# A nanobody against L-2,4-diaminobutyric acid acetyltransferase

Target sequence: MNDPRTPLATLRTPRPADAPAVWRLVRDSDILDTNSLYYYHLWFRDFAATSVVAETDDGQVIGFVTAYIRPSRPDTLMAWQSAVDPAHRAPGLATRMMHELADRAAGLGATCVETTVNPGNRAVALMLRRFAHERGLDVHTEVLFTAEDFAGDEGHEAHPPEVLYRMTPAVPAPVPAASDSASASASDSASAPAPAVAAHAR

Starting nanobody (VHH) sequence: EVQLVESGGGVVQPGRSLRLSCAASGFTLSTYELHWVRQAPGKGLEWIGNIDVEEFTKYNPSLKSLVTISRDDSTNTLYLQMNSLRAEDTAIYYCARVDLARGYTVYWGKGTLVTVSS

Here is the predicted structure of the unmutated complex.
Amino acid sequence: MNDPRTPLATLRTPRPADAPAVWRLVRDSDILDTNSLYYYHLWFRDFAATSVVAETDDGQVIGFVTAYIRPSRPDTLMAWQSAVDPAHRAPGLATRMMHELADRAAGLGATCVETTVNPGNRAVALMLRRFAHERGLDVHTEVLFTAEDFAGDEGHEAHPPEVLYRMTPAVPAPVPAASDSASASASDSASAPAPAVAAHAR
Amino acid sequence: EVQLVESGGGVVQPGRSLRLSCAASGFTLSTYELHWVRQAPGKGLEWIGNIDVEEFTKYNPSLKSLVTISRDDSTNTLYLQMNSLRAEDTAIYYCARVDLARGYTVYWGKGTLVTVSS
Repeated sequence: MNDPRTPLATLRTPRPADAPAVWRLVRDSDILDTNSLYYYHLWFRDFAATSVVAETDDGQVIGFVTAYIRPSRPDTLMAWQSAVDPAHRAPGLATRMMHELADRAAGLGATCVETTVNPGNRAVALMLRRFAHERGLDVHTEVLFTAEDFAGDEGHEAHPPEVLYRMTPAVPAPVPAASDSASASASDSASAPAPAVAAHAR
Repeated sequence: EVQLVESGGGVVQPGRSLRLSCAASGFTLSTYELHWVRQAPGKGLEWIGNIDVEEFTKYNPSLKSLVTISRDDSTNTLYLQMNSLRAEDTAIYYCARVDLARGYTVYWGKGTLVTVSS
């Protein structure tokens, strides 16, 4: 972000009182999974330090990211949901919020960032790759949840797959020594078996 | 069972091109990040590059102009195109599947030998 114009919004840590405004942004979205207002009240009580809201000068919440440090992998910030109010679009606001969270996460010892993206959302995929590039992070992807993992969700039609984007500090190629402790590895190395087969003739 | 089987290796003259294949079975290749790695005689493993779920590629900077990774989802096959082969490209070539979601795990192919020799 190098636009010299003053940003339209200030980024800050959410307060419990922000839950209704964030809930309304999600409710009014056509693309986000809806949650009860209760989820946002709890989120902003328990995960405020790893979450962000964007607020106009007159106190209107126009954007947010809910995020948390993964308990099973505390080197990793998971950015769970985000939205920007389309009526108050600000250039680069989503990217500004992601950088703010990455900075806070680093101060908490989390140098990796994860999120999920539905296939075909190329704009978000490219934005994430630009964000990762700006932070010196490598992008790694895997289908985390298939559409079949959401079978039986009456609140949604066929839920699309969720592709995991894991953005990590530059790490050695995926052929490391296999020594691992998931909590001791600050990277994506948990276990790496040696190559199973020696040289082959065709 | 997860299996990766490389093929297309052999003896090739310097300056020629070669395409290696990696046939995947037991999983859908397009749901994982996939890598090519090589090991020259008496040397350690050298990362060549990867292709991710969205088909973005990254390459080892020293090899970037010489290699291309692609995949064919209809045949569940990963490819490595190598151009302008040199004697130092003689190696065993492996494909690998890297799992990220539930810890870091690598599934290796059996390897295919490429010998660049006149």

The site on the acetyltransferase centred on a strand from D138 to L144, flanked by a helix bearing R122 and R129, a strand from V163 to T168, and a proline-rich loop around P174. The nanobody's CDR1 and CDR3 lay along the central strand, CDR2 reached across to the helix, and framework residues met the loop. Numbering is sequential along each chain and follows no antibody scheme.

All structures and binding effects here were computed, not measured, and could be mistaken.

## CDR1 and CDR3 along the central strand

The first variant combined T31K and H35I, and there was reason to expect much weaker binding. Binder T31 had rested against target V143 with a hydrogen bond between their backbones, while binder H35 touched target P174. The variant could not be placed reliably, so neither substitution could be singled out. The starting sequence remained the working design.

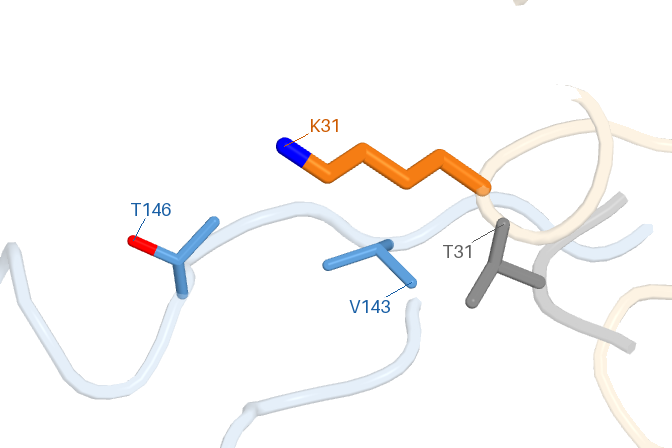
T31K near target V143 and T146, with the old side chain in gray, the new one in orange and target residues in blue. Dashes in these pictures mark polar contacts in a single prediction; the text follows the consensus of the predictions, so the two can differ.

The pair V98F and A101K was predicted to outperform the working design and was carried forward. At position 98, valine had touched target P174, whereas phenylalanine met H140 and V197. Binder A101 had offered only a backbone hydrogen bond to target E142; lysine lay along E142 and L144 and formed a salt bridge with E142. As the pose shifted, binder E54, F56 and L100 gained contact with target Y165, A125 and L164, respectively. Both larger side chains plausibly helped, but their effects were not separated.

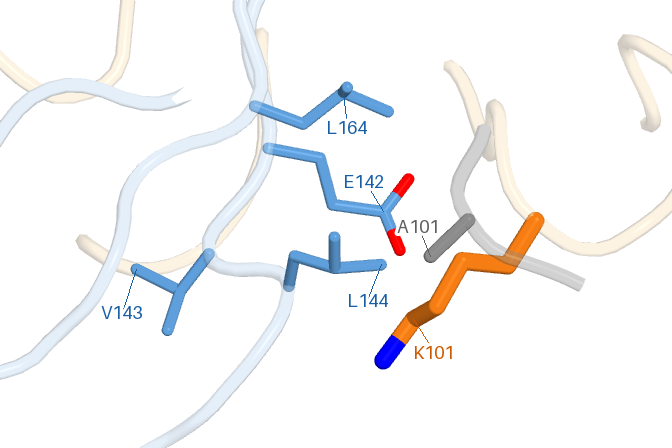
A101K with target E142, V143, L144 and L164.

## CDR2 at the helix and CDR3 across the strands

For F56D with K101H, the predicted change in binding was a large decrease. Binder F56 had covered target R122, A125, L126 and R129, and binder K101 had paired with target E142. No dependable pose emerged. Aspartate might seem suited to the arginines, but it gave up a broad nonpolar surface, while histidine was shorter than lysine and probably uncharged. Either loss could have mattered.

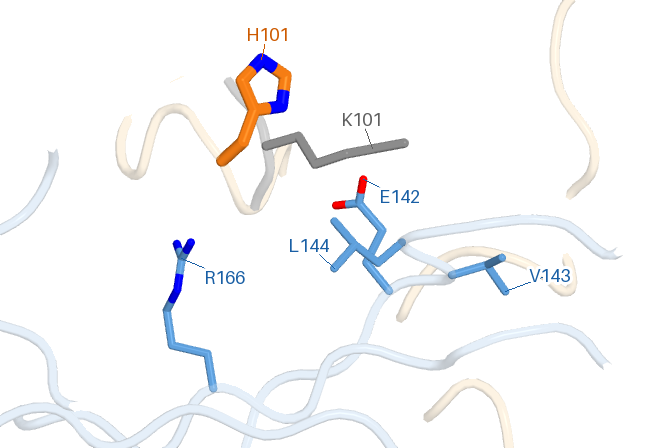
K101H, laid onto the earlier design's pose, with target E142, V143, L144 and R166.

For modelled binding, E54Y with L100H was strongly detrimental. Binder E54 had hydrogen-bonded to target Y165 and the G120 backbone. Tyrosine instead bonded to the V117 and N118 backbones and settled among V117, P119, A125, V163 and Y165. Meanwhile, binder L100 had spanned target H140, T141, E142, L164 and R166, but histidine kept only the H140 contact and a backbone bond to E142. Binder F98, K101 and Y104 also lost interactions, suggesting that a loosened CDR3 outweighed anything the tyrosine added.

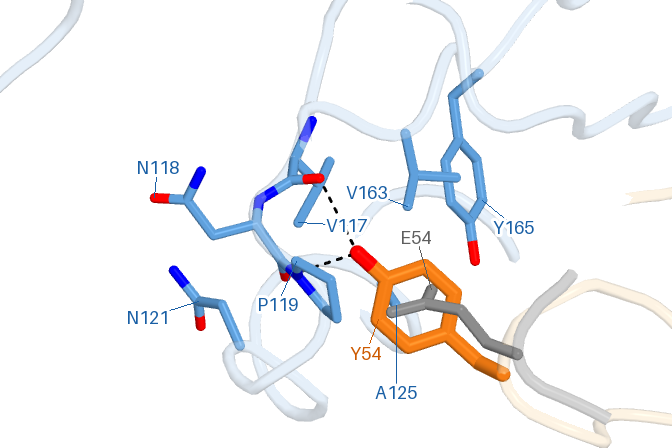
E54Y with target V117, N118, P119, N121, A125, V163 and Y165.

Relative to the working design, E54I with K58M gave a roughly equivalent predicted binder and was not kept. Isoleucine exchanged the glutamate's hydrogen bonds for nonpolar contact with target P119 and A125 and a backbone bond to R122, while staying against Y165. Binder K58 had only grazed target D138 and V139, and methionine met R202 instead. Binder D52 gained a hydrogen bond to target Y165. Gains and losses apparently balanced.

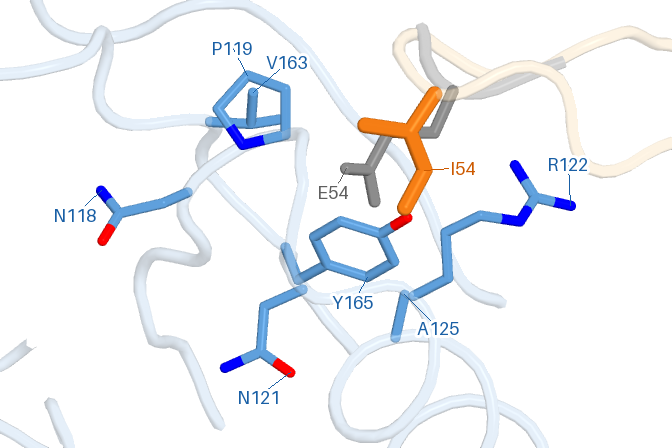
E54I with target N118, P119, N121, R122, A125, V163 and Y165.

When Y59V and Y104W were introduced, predicted binding declined. Binder Y59 had brushed target A201, and valine found no lasting partner. At position 104, tyrosine had leaned on target R166 and V171, whereas tryptophan met H140, R166 and T168. In the shifted pose, binder E33 gained a backbone bond to target T141, but binder E54 no longer rested against target Y165. These contacts did not clearly explain the decline.

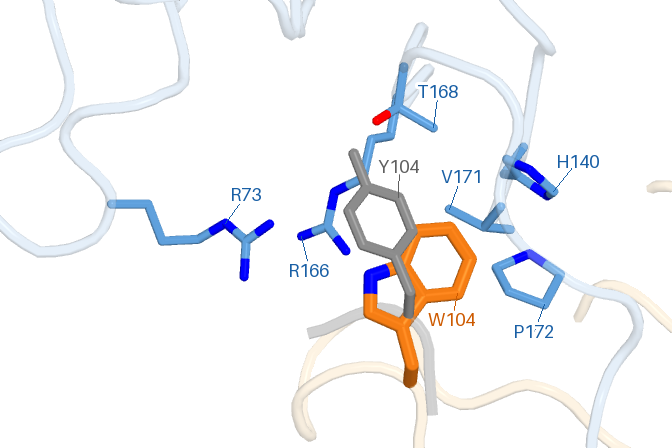
Y104W with target R73, H140, R166, T168, V171 and P172.

## Around target T141 and the neighbouring helix

There was reason to expect that V53F alone made binding much weaker. Binder V53 had nestled against target T141, E142 and V163, with its backbone hydrogen-bonded to T141. The phenylalanine variant had no trustworthy placement, perhaps because the ring could not fit where the chains approached so closely.

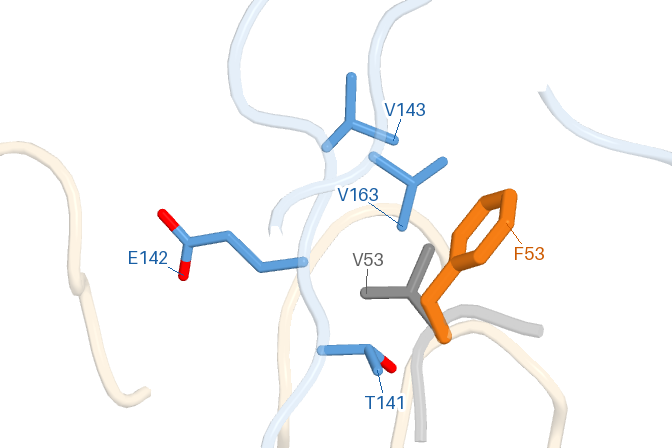
V53F with target T141, E142, V143 and V163.

T31R with E33S was computed to underperform the working design by a wide margin. Arginine preserved the threonine's contacts with target V143. Binder E33 had lain against target H140 and hydrogen-bonded to it and to the T141 backbone; serine bonded only to T141. Binder E54 and Y104 also slipped off target Y165 and R166, respectively. Losing the hold on H140 was a plausible cause, though E33S was not tested alone.

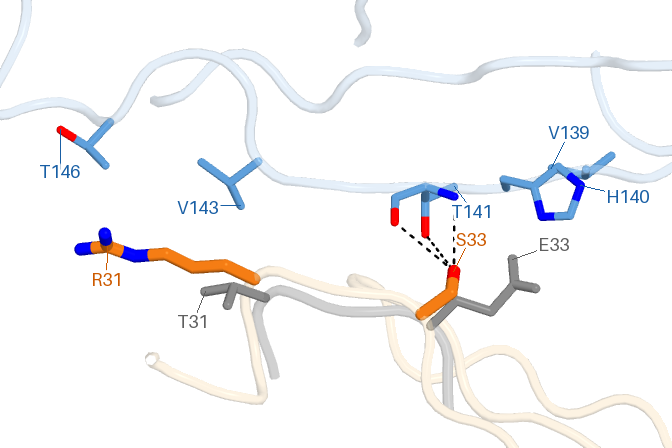
E33S and T31R with target V139, H140, T141, V143 and T146.

The predicted change for F56M was a decrease in binding. Phenylalanine had reached target R122, A125, L126 and R129, while methionine touched only R129. Binder L100 and Y104 also lost interactions with target R166 as the pose moved. A flat, rigid ring seemed to cover this helix better than a flexible chain did.

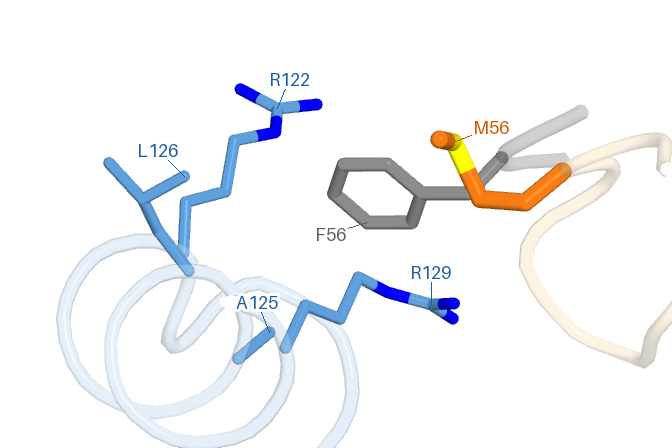
F56M with target R122, A125, L126 and R129.

For expected binding, V53W with V106M was severely detrimental. Binder V53 had fitted beside target T141, E142 and V163, and binder V106 against target P174. The variant yielded no convincing complex. Crowding at position 53 would agree with V53F, although the methionine may have contributed.

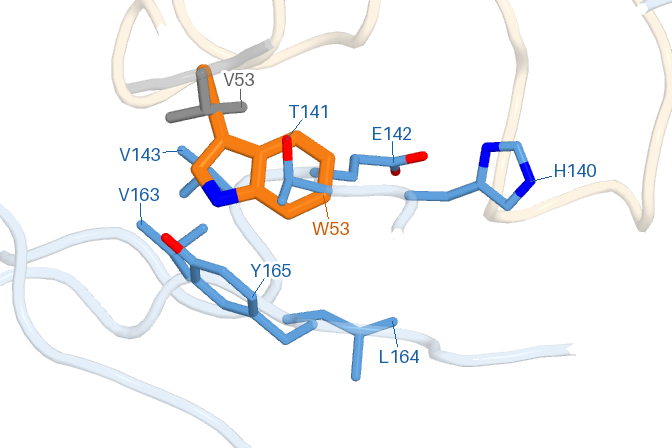
V53W, laid onto the earlier design's pose, with target H140 to V143 and V163 to Y165.

Relative to the working design, V53A made a far poorer predicted binder, again without a reliable pose. Alanine could hardly have crowded the site, but it removed the branches that had presumably filled the space by target T141, E142 and V163. Together with V53F, this suggested a narrow size requirement.

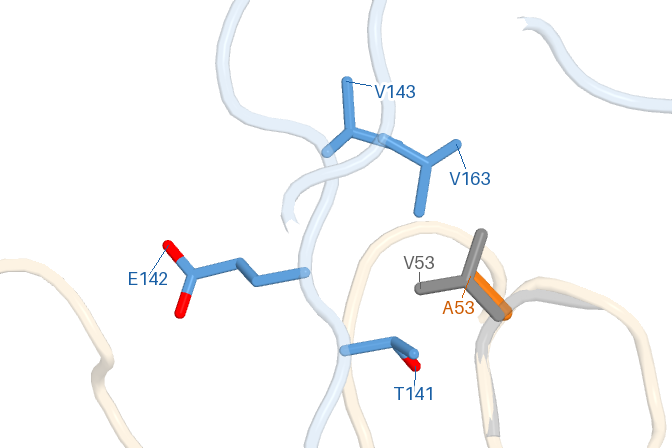
V53A, laid onto the earlier design's pose, with target T141, E142, V143 and V163.

When E33R and F98I were introduced, modelled binding fell sharply. Binder E33 and F98 had both bordered target H140. The substitutions reversed the charge of one neighbour and removed the ring of the other, probably disrupting the fit around that histidine, but the pose was too uncertain to show new contacts.

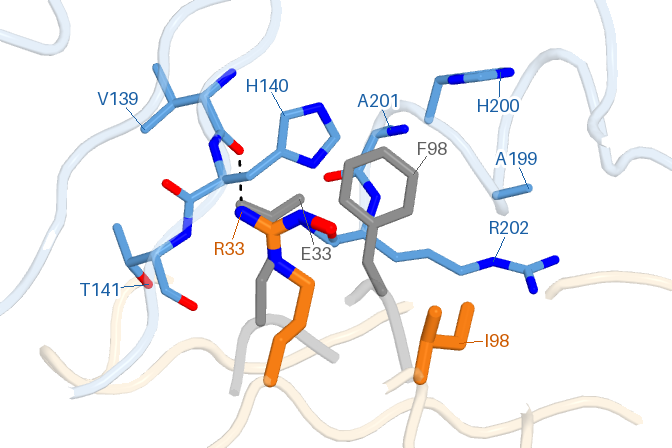
E33R and F98I with target V139 to T141 and A199 to R202.

With D52Q, there was reason to expect stronger binding, and it entered the working design. Aspartate had formed a salt bridge with target R129 and touched T141. Glutamine hydrogen-bonded to both and to the V139 backbone. Binder E54 moved from target Y165 to P119, and binder F56 left target L126. The longer, neutral amide, able to donate as well as accept hydrogen bonds, apparently more than repaid the lost charge pair.

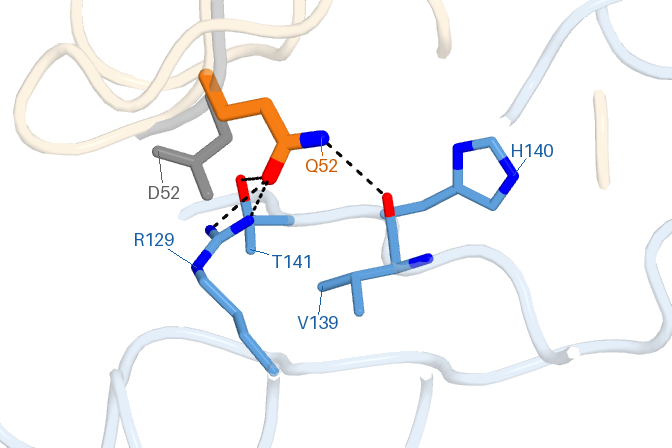
D52Q with target R129, V139, H140 and T141.

## Target V143, R166 and the helix face

T31N with L100I was predicted to outperform the working design, and both were kept. Asparagine retained the contacts with target V143. Isoleucine covered the same target residues as leucine but lacked its backbone bond to R166. In the adjusted pose, binder Y104 hydrogen-bonded to target R166 and T168 and touched V171, while binder Q52 lost its bond to target T141 and binder K101 its salt bridge. Better seating of Y104 may have supplied the gain, which could not be assigned to either substitution.

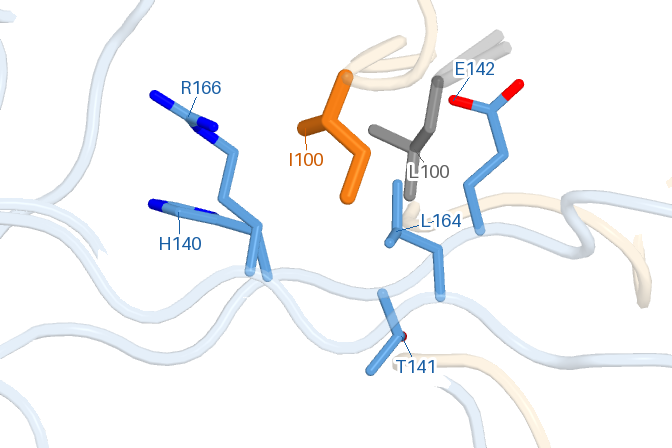
L100I with target H140, T141, E142, L164 and R166.

For N31I with Y104L, the computed change in binding was essentially none, and the working design stood. Isoleucine held target V143 as asparagine had. Leucine gave up the tyrosine's interactions with target R166, T168 and V171 and found no stable replacement. Binder Y94, I100 and W108 also lost contacts, while K101 regained its salt bridge with target E142. That recovery may have compensated, though the contacts did not fully explain the tie.

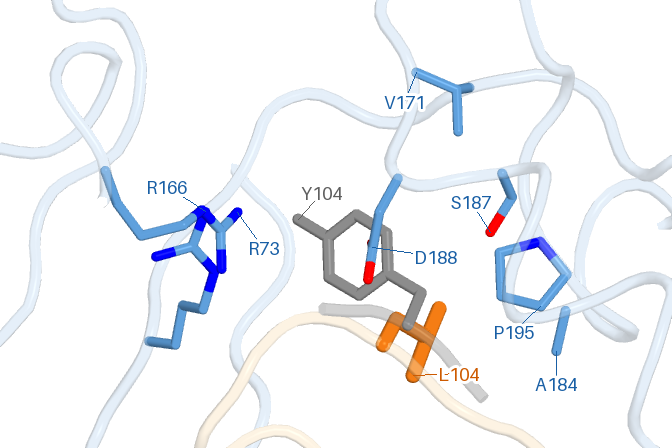
Y104L with target R73, R166, V171, A184, S187, D188 and P195.

For predicted binding, N31I with F56L was detrimental. Position 31 again kept its contacts with target V143. Binder F56 had spanned target R122, A125 and R129, whereas leucine reached only R129. Binder E54 traded contact with target P119 for a hydrogen bond to Y165. The resemblance to F56M made the missing ring the likelier cause.

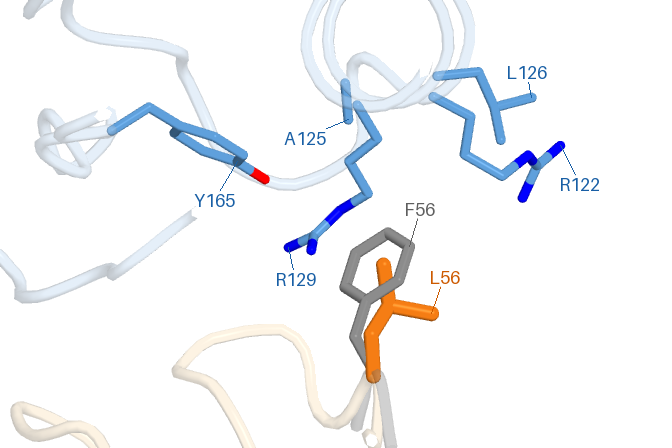
F56L with target R122, A125, L126, R129 and Y165.

## The whole interface

The best design carried T31N, D52Q, V98F, L100I and A101K. It was predicted to bind far better than the starting nanobody, with a confidently modelled interface.

Final sequence: EVQLVESGGGVVQPGRSLRLSCAASGFTLSNYELHWVRQAPGKGLEWIGNIQVEEFTKYNPSLKSLVTISRDDSTNTLYLQMNSLRAEDTAIYYCARFDIKRGYTVYWGKGTLVTVSS

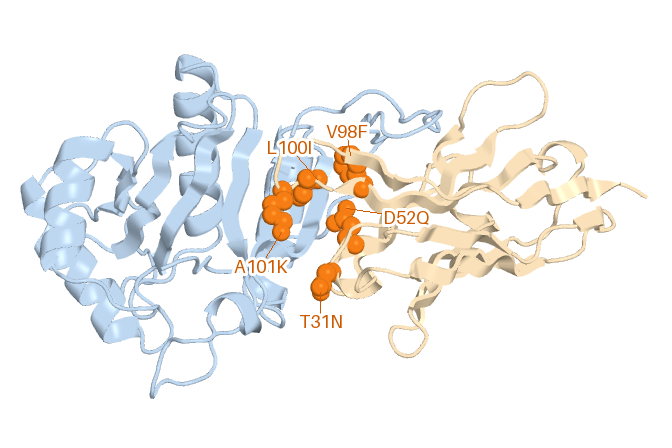
The final complex, with the target in pale blue, the binder in pale orange and side chains that differ from the start as orange spheres.

The predictions favored a binder that held the target's T141 to V143 stretch through backbone hydrogen bonds from positions 31, 53, 100 and 101. The clearest side-chain preferences lay in CDR2: glutamine at 52 for hydrogen bonding near target R129 and V139, valine at 53 for a close fit, and phenylalanine at 56 to cover the helix. Paired substitutions gave less direct support to glutamate at 33 and phenylalanine at 98 around target H140, a branched nonpolar residue at 100 across the strands, and lysine at 101 beside target E142.

Binder positions 54, 58 and 104 appeared more tolerant in some combinations, and position 31 kept its backbone bond with several side chains, although both variants with a positive charge there fared badly. The predictions argued against enlarging or shrinking V53, replacing the ring at 56 and, more tentatively, shortening E33 or reversing its charge. Salt bridges were a poor guide by themselves, since predicted binding improved even as those from binder positions 52 and 101 disappeared.